The starting design is a 64-residue minibinder of three helices, and the model finds no settled way for it to sit on its target, the bacterial flagellar secretion chaperone FliS. Nothing here was tested at the bench: every structure and every change in binding is a model's prediction.

Target sequence: MSSNNGYEKYKKVDVSTASQNRLIVMLYDGAIKFLETACAAMDKKHGTEEAHNNIVKAQEIIYELLSSLNYEAGDIAHRLASIYTYMNQKLTEGNISKTKPPLLEVIRYLKELKTAWEGVEEQMSKANTENKTSANNNNSKDNSSSSSNTDSKLNITG

Starting binder: MKKFLKMLQRLMFFLVEDDDEEGKKKLKKFEKLFKKVKKDGDEEEEEKAMKVFMKFLKHILKKQ

Predicted complex (target, then binder):
Amino acid sequence: MSSNNGYEKYKKVDVSTASQNRLIVMLYDGAIKFLETACAAMDKKHGTEEAHNNIVKAQEIIYELLSSLNYEAGDIAHRLASIYTYMNQKLTEGNISKTKPPLLEVIRYLKELKTAWEGVEEQMSKANTENKTSANNNNSKDNSSSSSNTDSKLNITG
Amino acid sequence: MKKFLKMLQRLMFFLVEDDDEEGKKKLKKFEKLFKKVKKDGDEEEEEKAMKVFMKFLKHILKKQ
């Protein structure tokens, strides 16, 4: 028990950064689940209020992510702001029309963002331990090498 | 970190319902930890606060 304190201090430094990134992934998951619940509610005879409430919960998550962007991080923050803004507009359209397609489109974007965020989290956490050389080789393979300057410096916190 | 924790607090306020006593307990615990983080900047308290939010979100989603 007491020997774990030294270990936890070292682990805590890494885990603090990883915990923040993991929370962002969980926020994407939460927004997805709220929207999936809203879609299911639209199939119910009396599901309009449930659909509304769940859409608004997803929108609040997206709004807070938008409001917390660190624009000093460069182009990625601006791209995310545009995507978050678009998603909230689509969710408003879906909420007004009470139809699934706008929600399903936003769910697809959230899943893509979650996957991209998980990849960044893995690179930042595990590249310190194992994958430094492999990551460099993969990065030079295609895509006009400089198109994803965000892959190693991605920090959307703020 | 303080900016991120403030975002989490606003989400908790929005997501917790008036009849959700368990969610309210987690919000109170988060607020106590965040207050300590604002005073001391203690990384251990930051991590504890984030873990409380994780449990809160899992609780909110399970109530669905």
């Amino acid at each position: 028990m007491s020997s774990n304190n030294g270990y936890e201090k070292y682990k805590k430094v890494d885990v603090s950064t990883a915990s923040q990134n993991r929370l962002i992934v969980m926020l994407y998951d939460g927004a997805i689940k709220f929207l999936e619940t809203a879609c299911a509610a639209m199939d119910k005879k009396h599901g309009t209020e449930e659909a509304h409430n769940n859409i608004v919960k997803a929108q609040e998550i997206i709004y807070e992510l938008l409001s917390s962007l660190n624009y000093e991080a460069g182009d990625i923050a601006h791209r995310l702001a545009s995507i978050y803004t678009y998603m909230n507009q689509k969710l408003t359209e879906g909420n007004i029309s009470k139809t699934k397609p706008p929600l399903l489109e936003v769910i697809r974007y959230l899943k893509e963002l979650k996957t991209a965020w998980e990849g960044v989290e893995e690179q930042m956490s595990k590249a310190n331990t194992e994958n430094k050389t492999s990551a460099n080789n993969n990065n030079s393979k295609d895509n006009s090498s400089s198109s994803s300057n965000t892959d190693s410096k991605l920090n959307i916190t703020g | 970190m303080k900016k991120f924790l403030k975002m989490l607090q606003r989400l908790m306020f929005f997501l917790v319902e008036d009849d959700d006593e368990e969610g309210k307990k987690k919000l109170k615990k988060f607020e106590k930890l965040f207050k300590k983080v604002k005073k001391d900047g203690d990384e251990e308290e930051e991590e504890k606060a984030m873990k409380v939010f994780m449990k809160f979100l899992k609780h909110i989603l399970k109530k669905q």

Each round mutates the best design so far, called the reference, and is judged against it.

Q: Round 1 makes K62E, reversing a charge in the binder's third helix, where Lys62 has no contacts that can be trusted. Should this count as a downgrade?

A: No, the prediction is essentially a lateral move. The binder still has no reliable placement, and the starting design remains the reference.

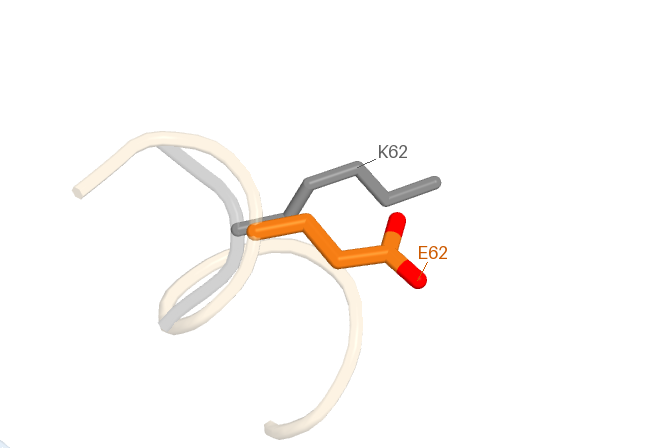
K62E, with the old side chain gray and the new one orange; target residues, blue in these close-ups, are too distant to be drawn here. Only one of the repeated predictions is pictured each time, with dashes for its possible hydrogen bonds; the discussion ignores those that don't recur across predictions.

Q: Round 2 makes L57F in the same helix, where Leu57 likewise has no assignable partners. What is the verdict: tighter, looser or the same?

A: Much tighter, the model predicts, and L57F is carried forward. The binder now takes a definite position, with its Phe57 against the target's Met26, Leu27, Gly30, Phe34 and Ile61. Glycine has no side chain, so Gly30 probably leaves a hollow in this nonpolar patch that a broad ring fills better than leucine does.

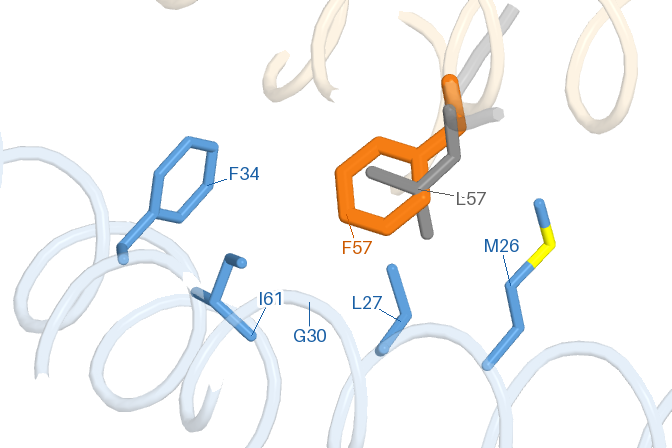
L57F beside target residues Met26, Leu27, Gly30, Phe34 and Ile61.

Q: Round 3 makes F14A in the binder's first helix, where Phe14 lies against the target's Val56, Lys57 and Glu60. What is the expected outcome?

A: Binding is likely impaired relative to the reference, so Phe14 stays. Alanine reaches only Glu60, and the binder's Leu61 loses its packing and backbone hydrogen bond with the target's Lys33. The ring seems to steady the binder by covering valine and the carbon stems of the charged residues.

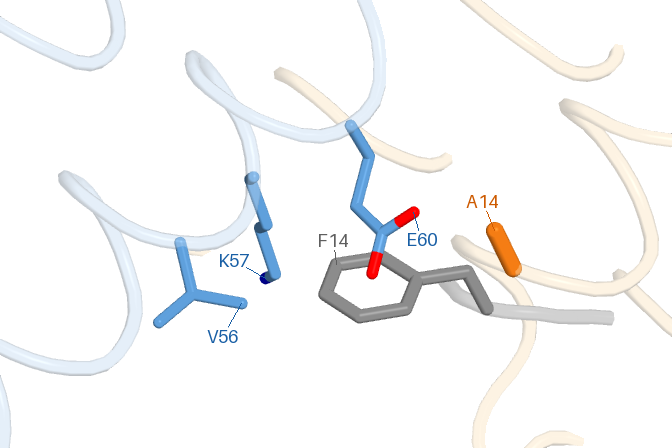
F14A beside target residues Val56, Lys57 and Glu60.

Q: Round 4 combines M1H and M7Y. The binder's Met1, at the chain's tip, touches the target's Gln20, and its first-helix Met7 touches the target's Glu64. Does the pair do anything to binding?

A: Yes, it weakens predicted binding and is dropped. His1 only grazes Gln20, while Tyr7 rests on the target's Ser67 and Ser68 and hydrogen-bonds to the Ser67 backbone. The binder's Leu11 and Phe57 lose touch with the target's Leu27 and Phe34, respectively. Disturbed packing may outweigh the new bond, though neither mutation can be blamed alone.

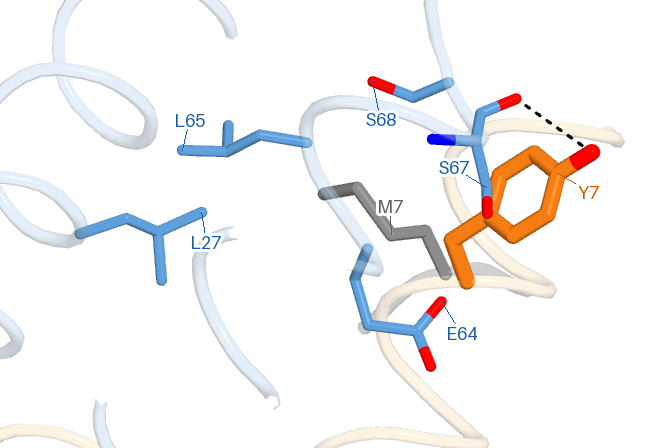
M7Y beside target residues Leu27, Glu64, Leu65, Ser67 and Ser68.

Q: Round 5 makes F4L in the binder's first helix, where Phe4 meets the target's Gln20, Leu23 and Ile24. Would this make a poorer binder?

A: Yes, a poorer one by prediction, so Phe4 stays. Leucine keeps Gln20 and Leu23 but misses Ile24. Elsewhere, the binder's Leu8 picks up Leu23, its Met50 picks up Gln20, and its Phe57 leaves the target's Phe34. These shifts apparently cannot replace the ring's reach.

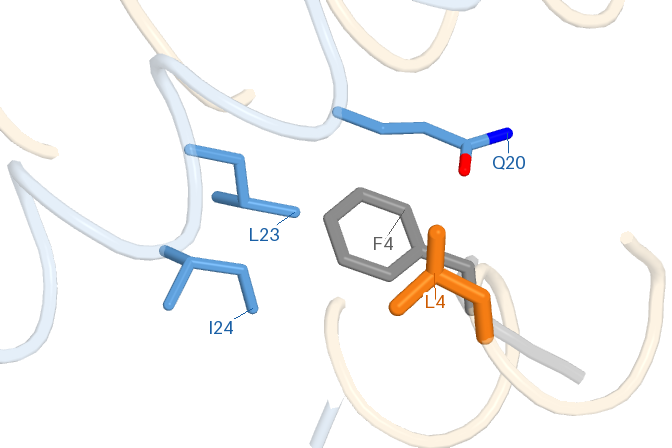
F4L beside target residues Gln20, Leu23 and Ile24.

Q: Round 6 makes L11K. The binder's first-helix Leu11 nestles among the target's Leu27, Glu60, Ile61 and Glu64. Is the mutation expected to enhance or reduce affinity?

A: It is expected to reduce it sharply, and is discarded. The model can no longer place the binder reliably. Despite the nearby glutamates, lysine probably pushes a charge against leucine and isoleucine, where giving up its surrounding water is costly.

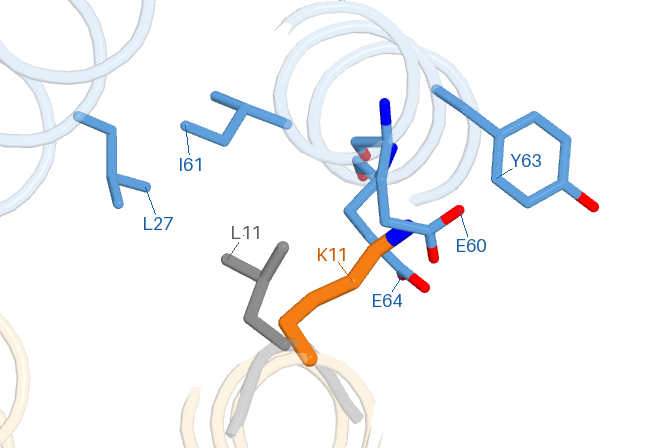
L11K, with the variant laid onto the earlier design's pose, beside target residues Leu27, Glu60, Ile61, Tyr63 and Glu64.

Q: Round 7 combines M7K and F14K, replacing the methionine that touches the target's Glu64 and the ring that covers its Val56, Lys57 and Glu60. Is this a downgrade?

A: Yes, a large predicted downgrade, and neither is kept. The binder again has no dependable position. Losing Phe14 plausibly contributes, given round 3, but the two effects cannot be separated. Acidic neighbours evidently do not guarantee a good site for lysine.

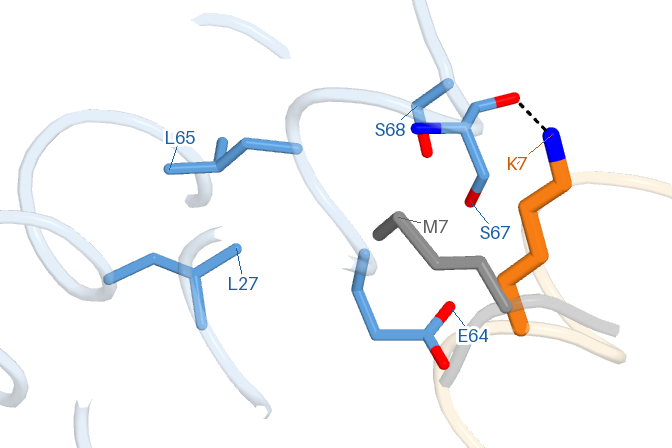
M7K beside target residues Leu27, Glu64, Leu65, Ser67 and Ser68.

Q: Round 8 makes G23A in the binder's second helix, where Gly23 has no lasting contact with the target. Tighter, looser or the same?

A: Tighter, according to the model, and G23A joins the reference. Ala23 makes no lasting contact either, and the binder's Phe57 slips off the target's Phe34, so contacts do not explain the gain. Alanine favors helices more than glycine does and may firm up the binder's fold.

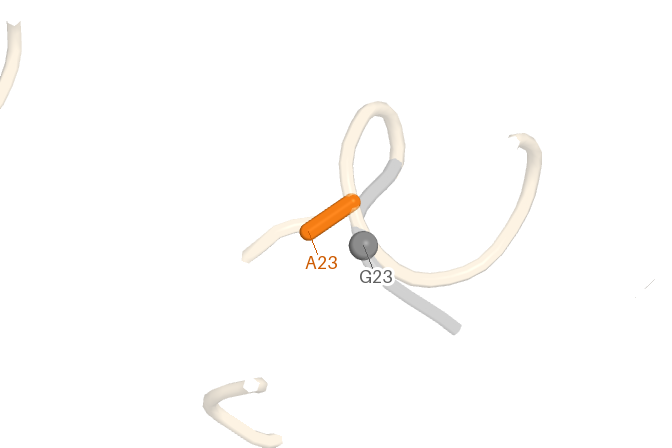
G23A, with no target residue near enough to be drawn.

Q: Round 9 makes M50V in the binder's third helix, where Met50 leans on the target's Ser19 and Leu23. How is binding expected to compare with the reference?

A: It is likely to be greatly impaired, so Met50 stays. Valine holds no steady contact, although the binder's Leu8 and Gln64 now touch the target's Leu23 and Lys33, respectively. Short and branched near the backbone, valine probably cannot span the gap, and it suits a helix less well.

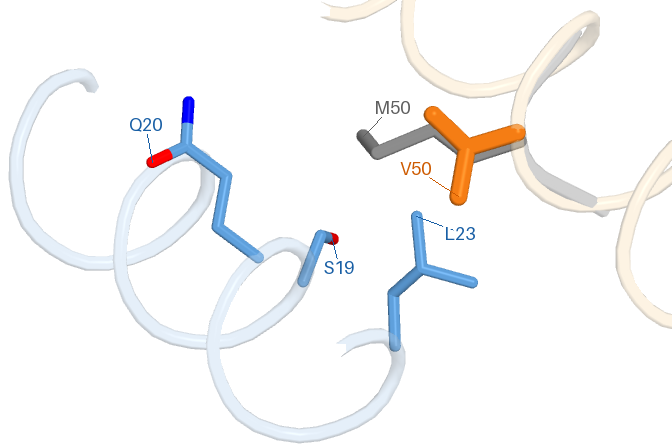
M50V beside target residues Ser19, Gln20 and Leu23.

Q: Round 10 makes M50Y, replacing that same methionine on the target's Ser19 and Leu23 with a ring. Does this affect binding at all?

A: Yes, it greatly weakens modelled binding and is dropped. Tyr50 keeps both partners and adds a hydrogen bond to the target's Gln20, so the contacts leave the loss unexplained. Taken with valine, this suggests that the site needs a long, slim, flexible side chain.

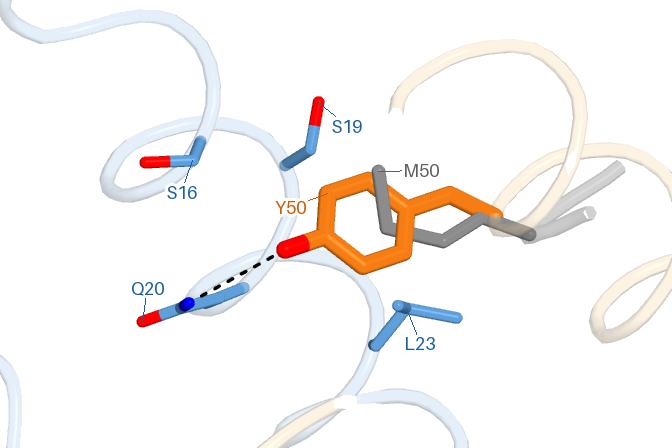
M50Y beside target residues Ser16, Ser19, Gln20 and Leu23.

Q: Round 11 combines M7T and F14Y. The binder's Met7 now touches the target's Glu64 and Ser68, and its Phe14 still covers the target's Val56, Lys57 and Glu60. With both mutations present, would the binder be poorer?

A: Yes, far poorer in the prediction, and the reference stands. No trustworthy binding position remains. Threonine may weaken the helix, or tyrosine's hydroxyl may fit badly, but this round cannot tell them apart.

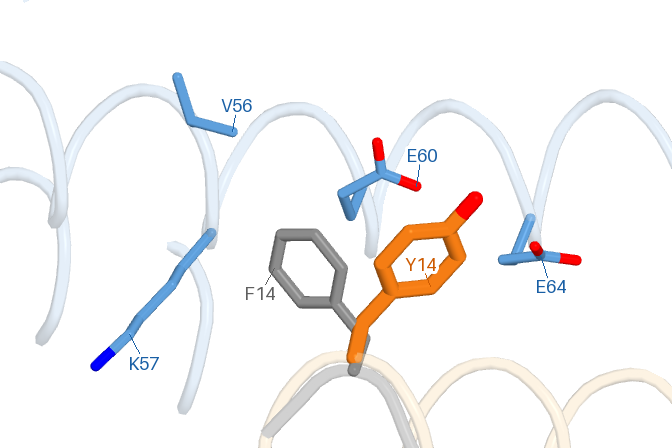
F14Y beside target residues Val56, Lys57, Glu60 and Glu64.

Q: Round 12 makes D42S in a binder loop, where Asp42 has no regular partner on the target. Should it enhance or reduce affinity?

A: It is expected to do neither, and is not adopted. Ser42 also finds no partner, and both small polar residues presumably suit this loop.

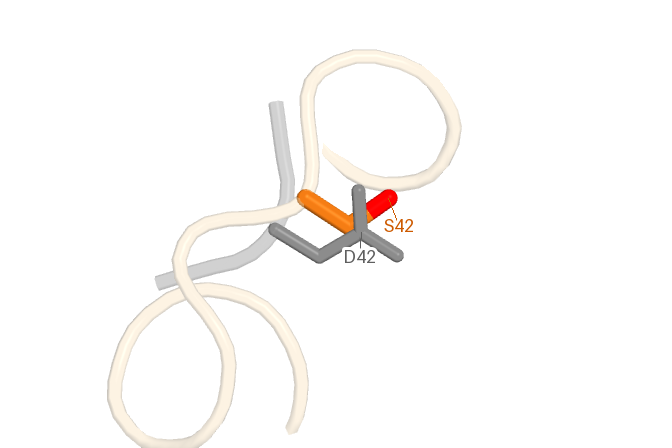
D42S, with no target residue within drawing range.

Q: Round 13 makes R10Q. The binder's first-helix Arg10 lies against the target's Glu64 and forms a salt bridge with it. Should the variant be considered a downgrade?

A: Yes, a steep one by prediction, so Arg10 stays. Glutamine still touches Glu64, and the binder's Lys3 gains the target's Ser68, but the salt bridge is gone. The charge pairing appears to be what matters here.

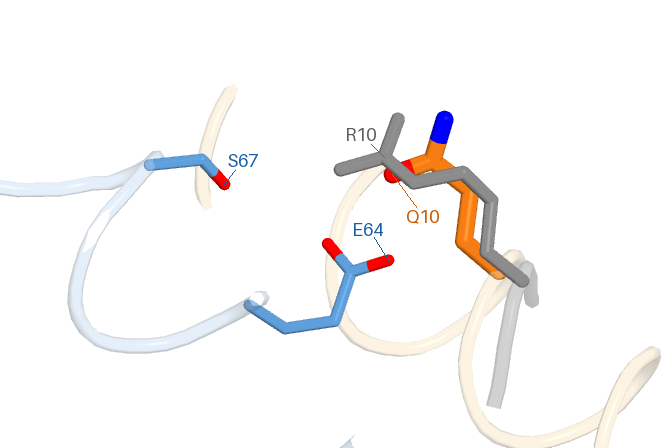
R10Q beside target residues Glu64 and Ser67.

Q: Round 14 combines K6Q in the binder's first helix with E43K in its third. Neither original residue holds a contact with the target. What is the verdict on binding?

A: Predicted to be tighter, and both mutations are carried forward. Neither new residue engages the target steadily, though the binder's Met50 adds a contact with the target's Gln20. Redistributed surface charge may help indirectly, but the cause is unclear and neither mutation can be credited alone.

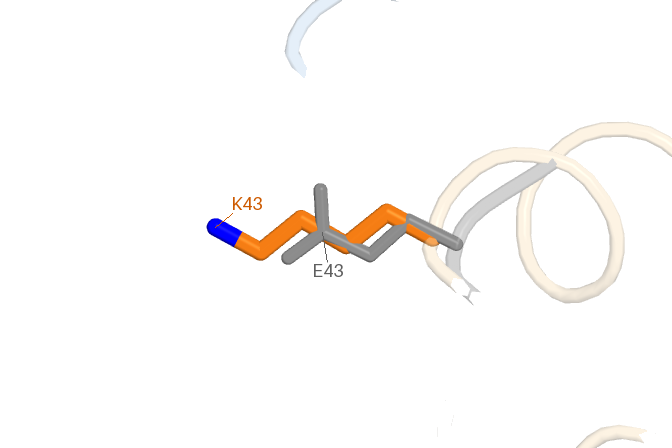
E43K, with no target residue close enough to appear.

Q: Round 15 makes M54E in the binder's third helix, where Met54 rests on the target's Arg22, Leu23 and Met26. What outcome is expected?

A: Binding is likely improved, and this variant becomes the reference. Glu54 forms a salt bridge with Arg22 while staying against Leu23 and Met26. Its carbon stem seems to preserve the packing while its tip answers the target's positive charge.

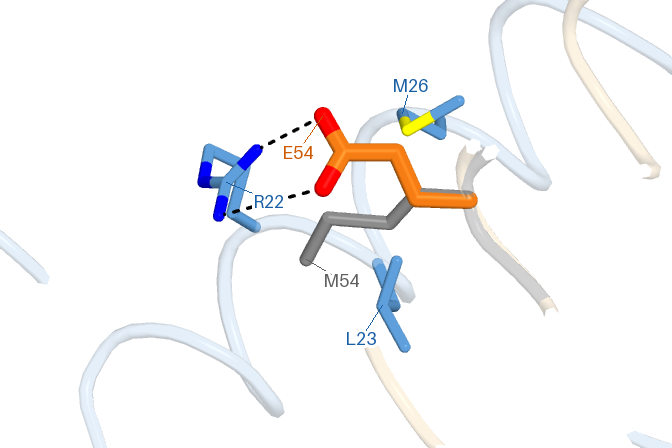
M54E, with the old binder laid onto the new pose, beside target residues Arg22, Leu23 and Met26.

Q: Round 16 combines M1R and E54I, replacing the methionine on the target's Gln20 and the glutamate that pairs with its Arg22 and touches its Leu23 and Met26. Does this change binding?

A: Yes, predicted binding is much weaker, and both are rejected. Arg1 hardly reaches Gln20, and Ile54 keeps Leu23 and Met26 but loses Arg22. The missing salt bridge is a plausible cause, consistent with round 15, although M1R may share the blame.

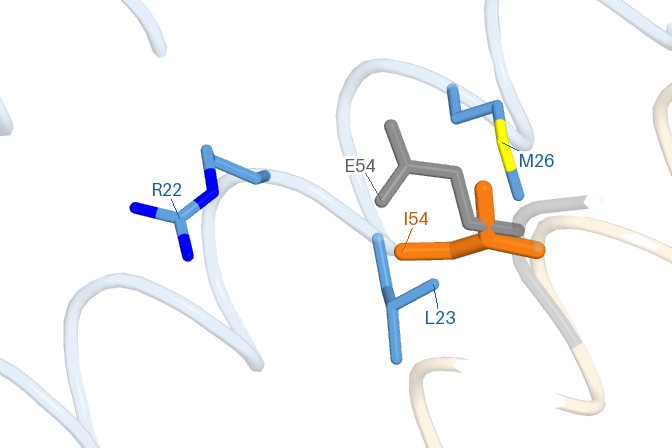
E54I beside target residues Arg22, Leu23 and Met26.

The best design overall comes from round 15 and carries K6Q, G23A, E43K, M54E and L57F. It is predicted to bind far better than the starting design, with a confidently modelled interface.

Final binder: MKKFLQMLQRLMFFLVEDDDEEAKKKLKKFEKLFKKVKKDGDKEEEEKAMKVFEKFFKHILKKQ

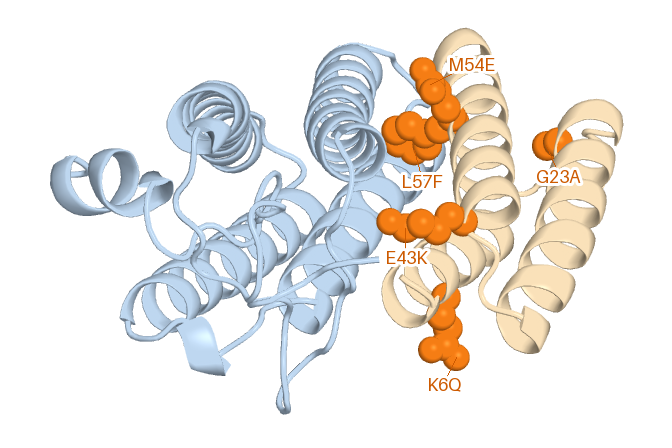
The whole final complex, with the target pale blue, the binder pale orange and the side chains that differ from the start as orange spheres.

The predictions favor a binder that lays its first and third helices over the nonpolar patch around the target's Leu23, Met26, Leu27 and Ile61. They favor phenylalanine at binder position 57, over the target's Gly30, and at positions 4 and 14, where smaller side chains lose reach. Position 11 does better with leucine than lysine, and position 50 with flexible methionine than valine or tyrosine.

Around that core, the predictions favor matched charges, with the binder's Arg10 facing the target's Glu64 and the binder's Glu54 facing the target's Arg22. The binder's Glu17 also pairs with the target's Lys57, though no round tests it. Away from the interface, alanine is preferred to glycine at binder position 23. The changes to avoid, on these predictions, are shrinking the aromatic anchors, putting charge into the nonpolar core, giving up the salt bridges, and adding bulk merely to gain a hydrogen bond.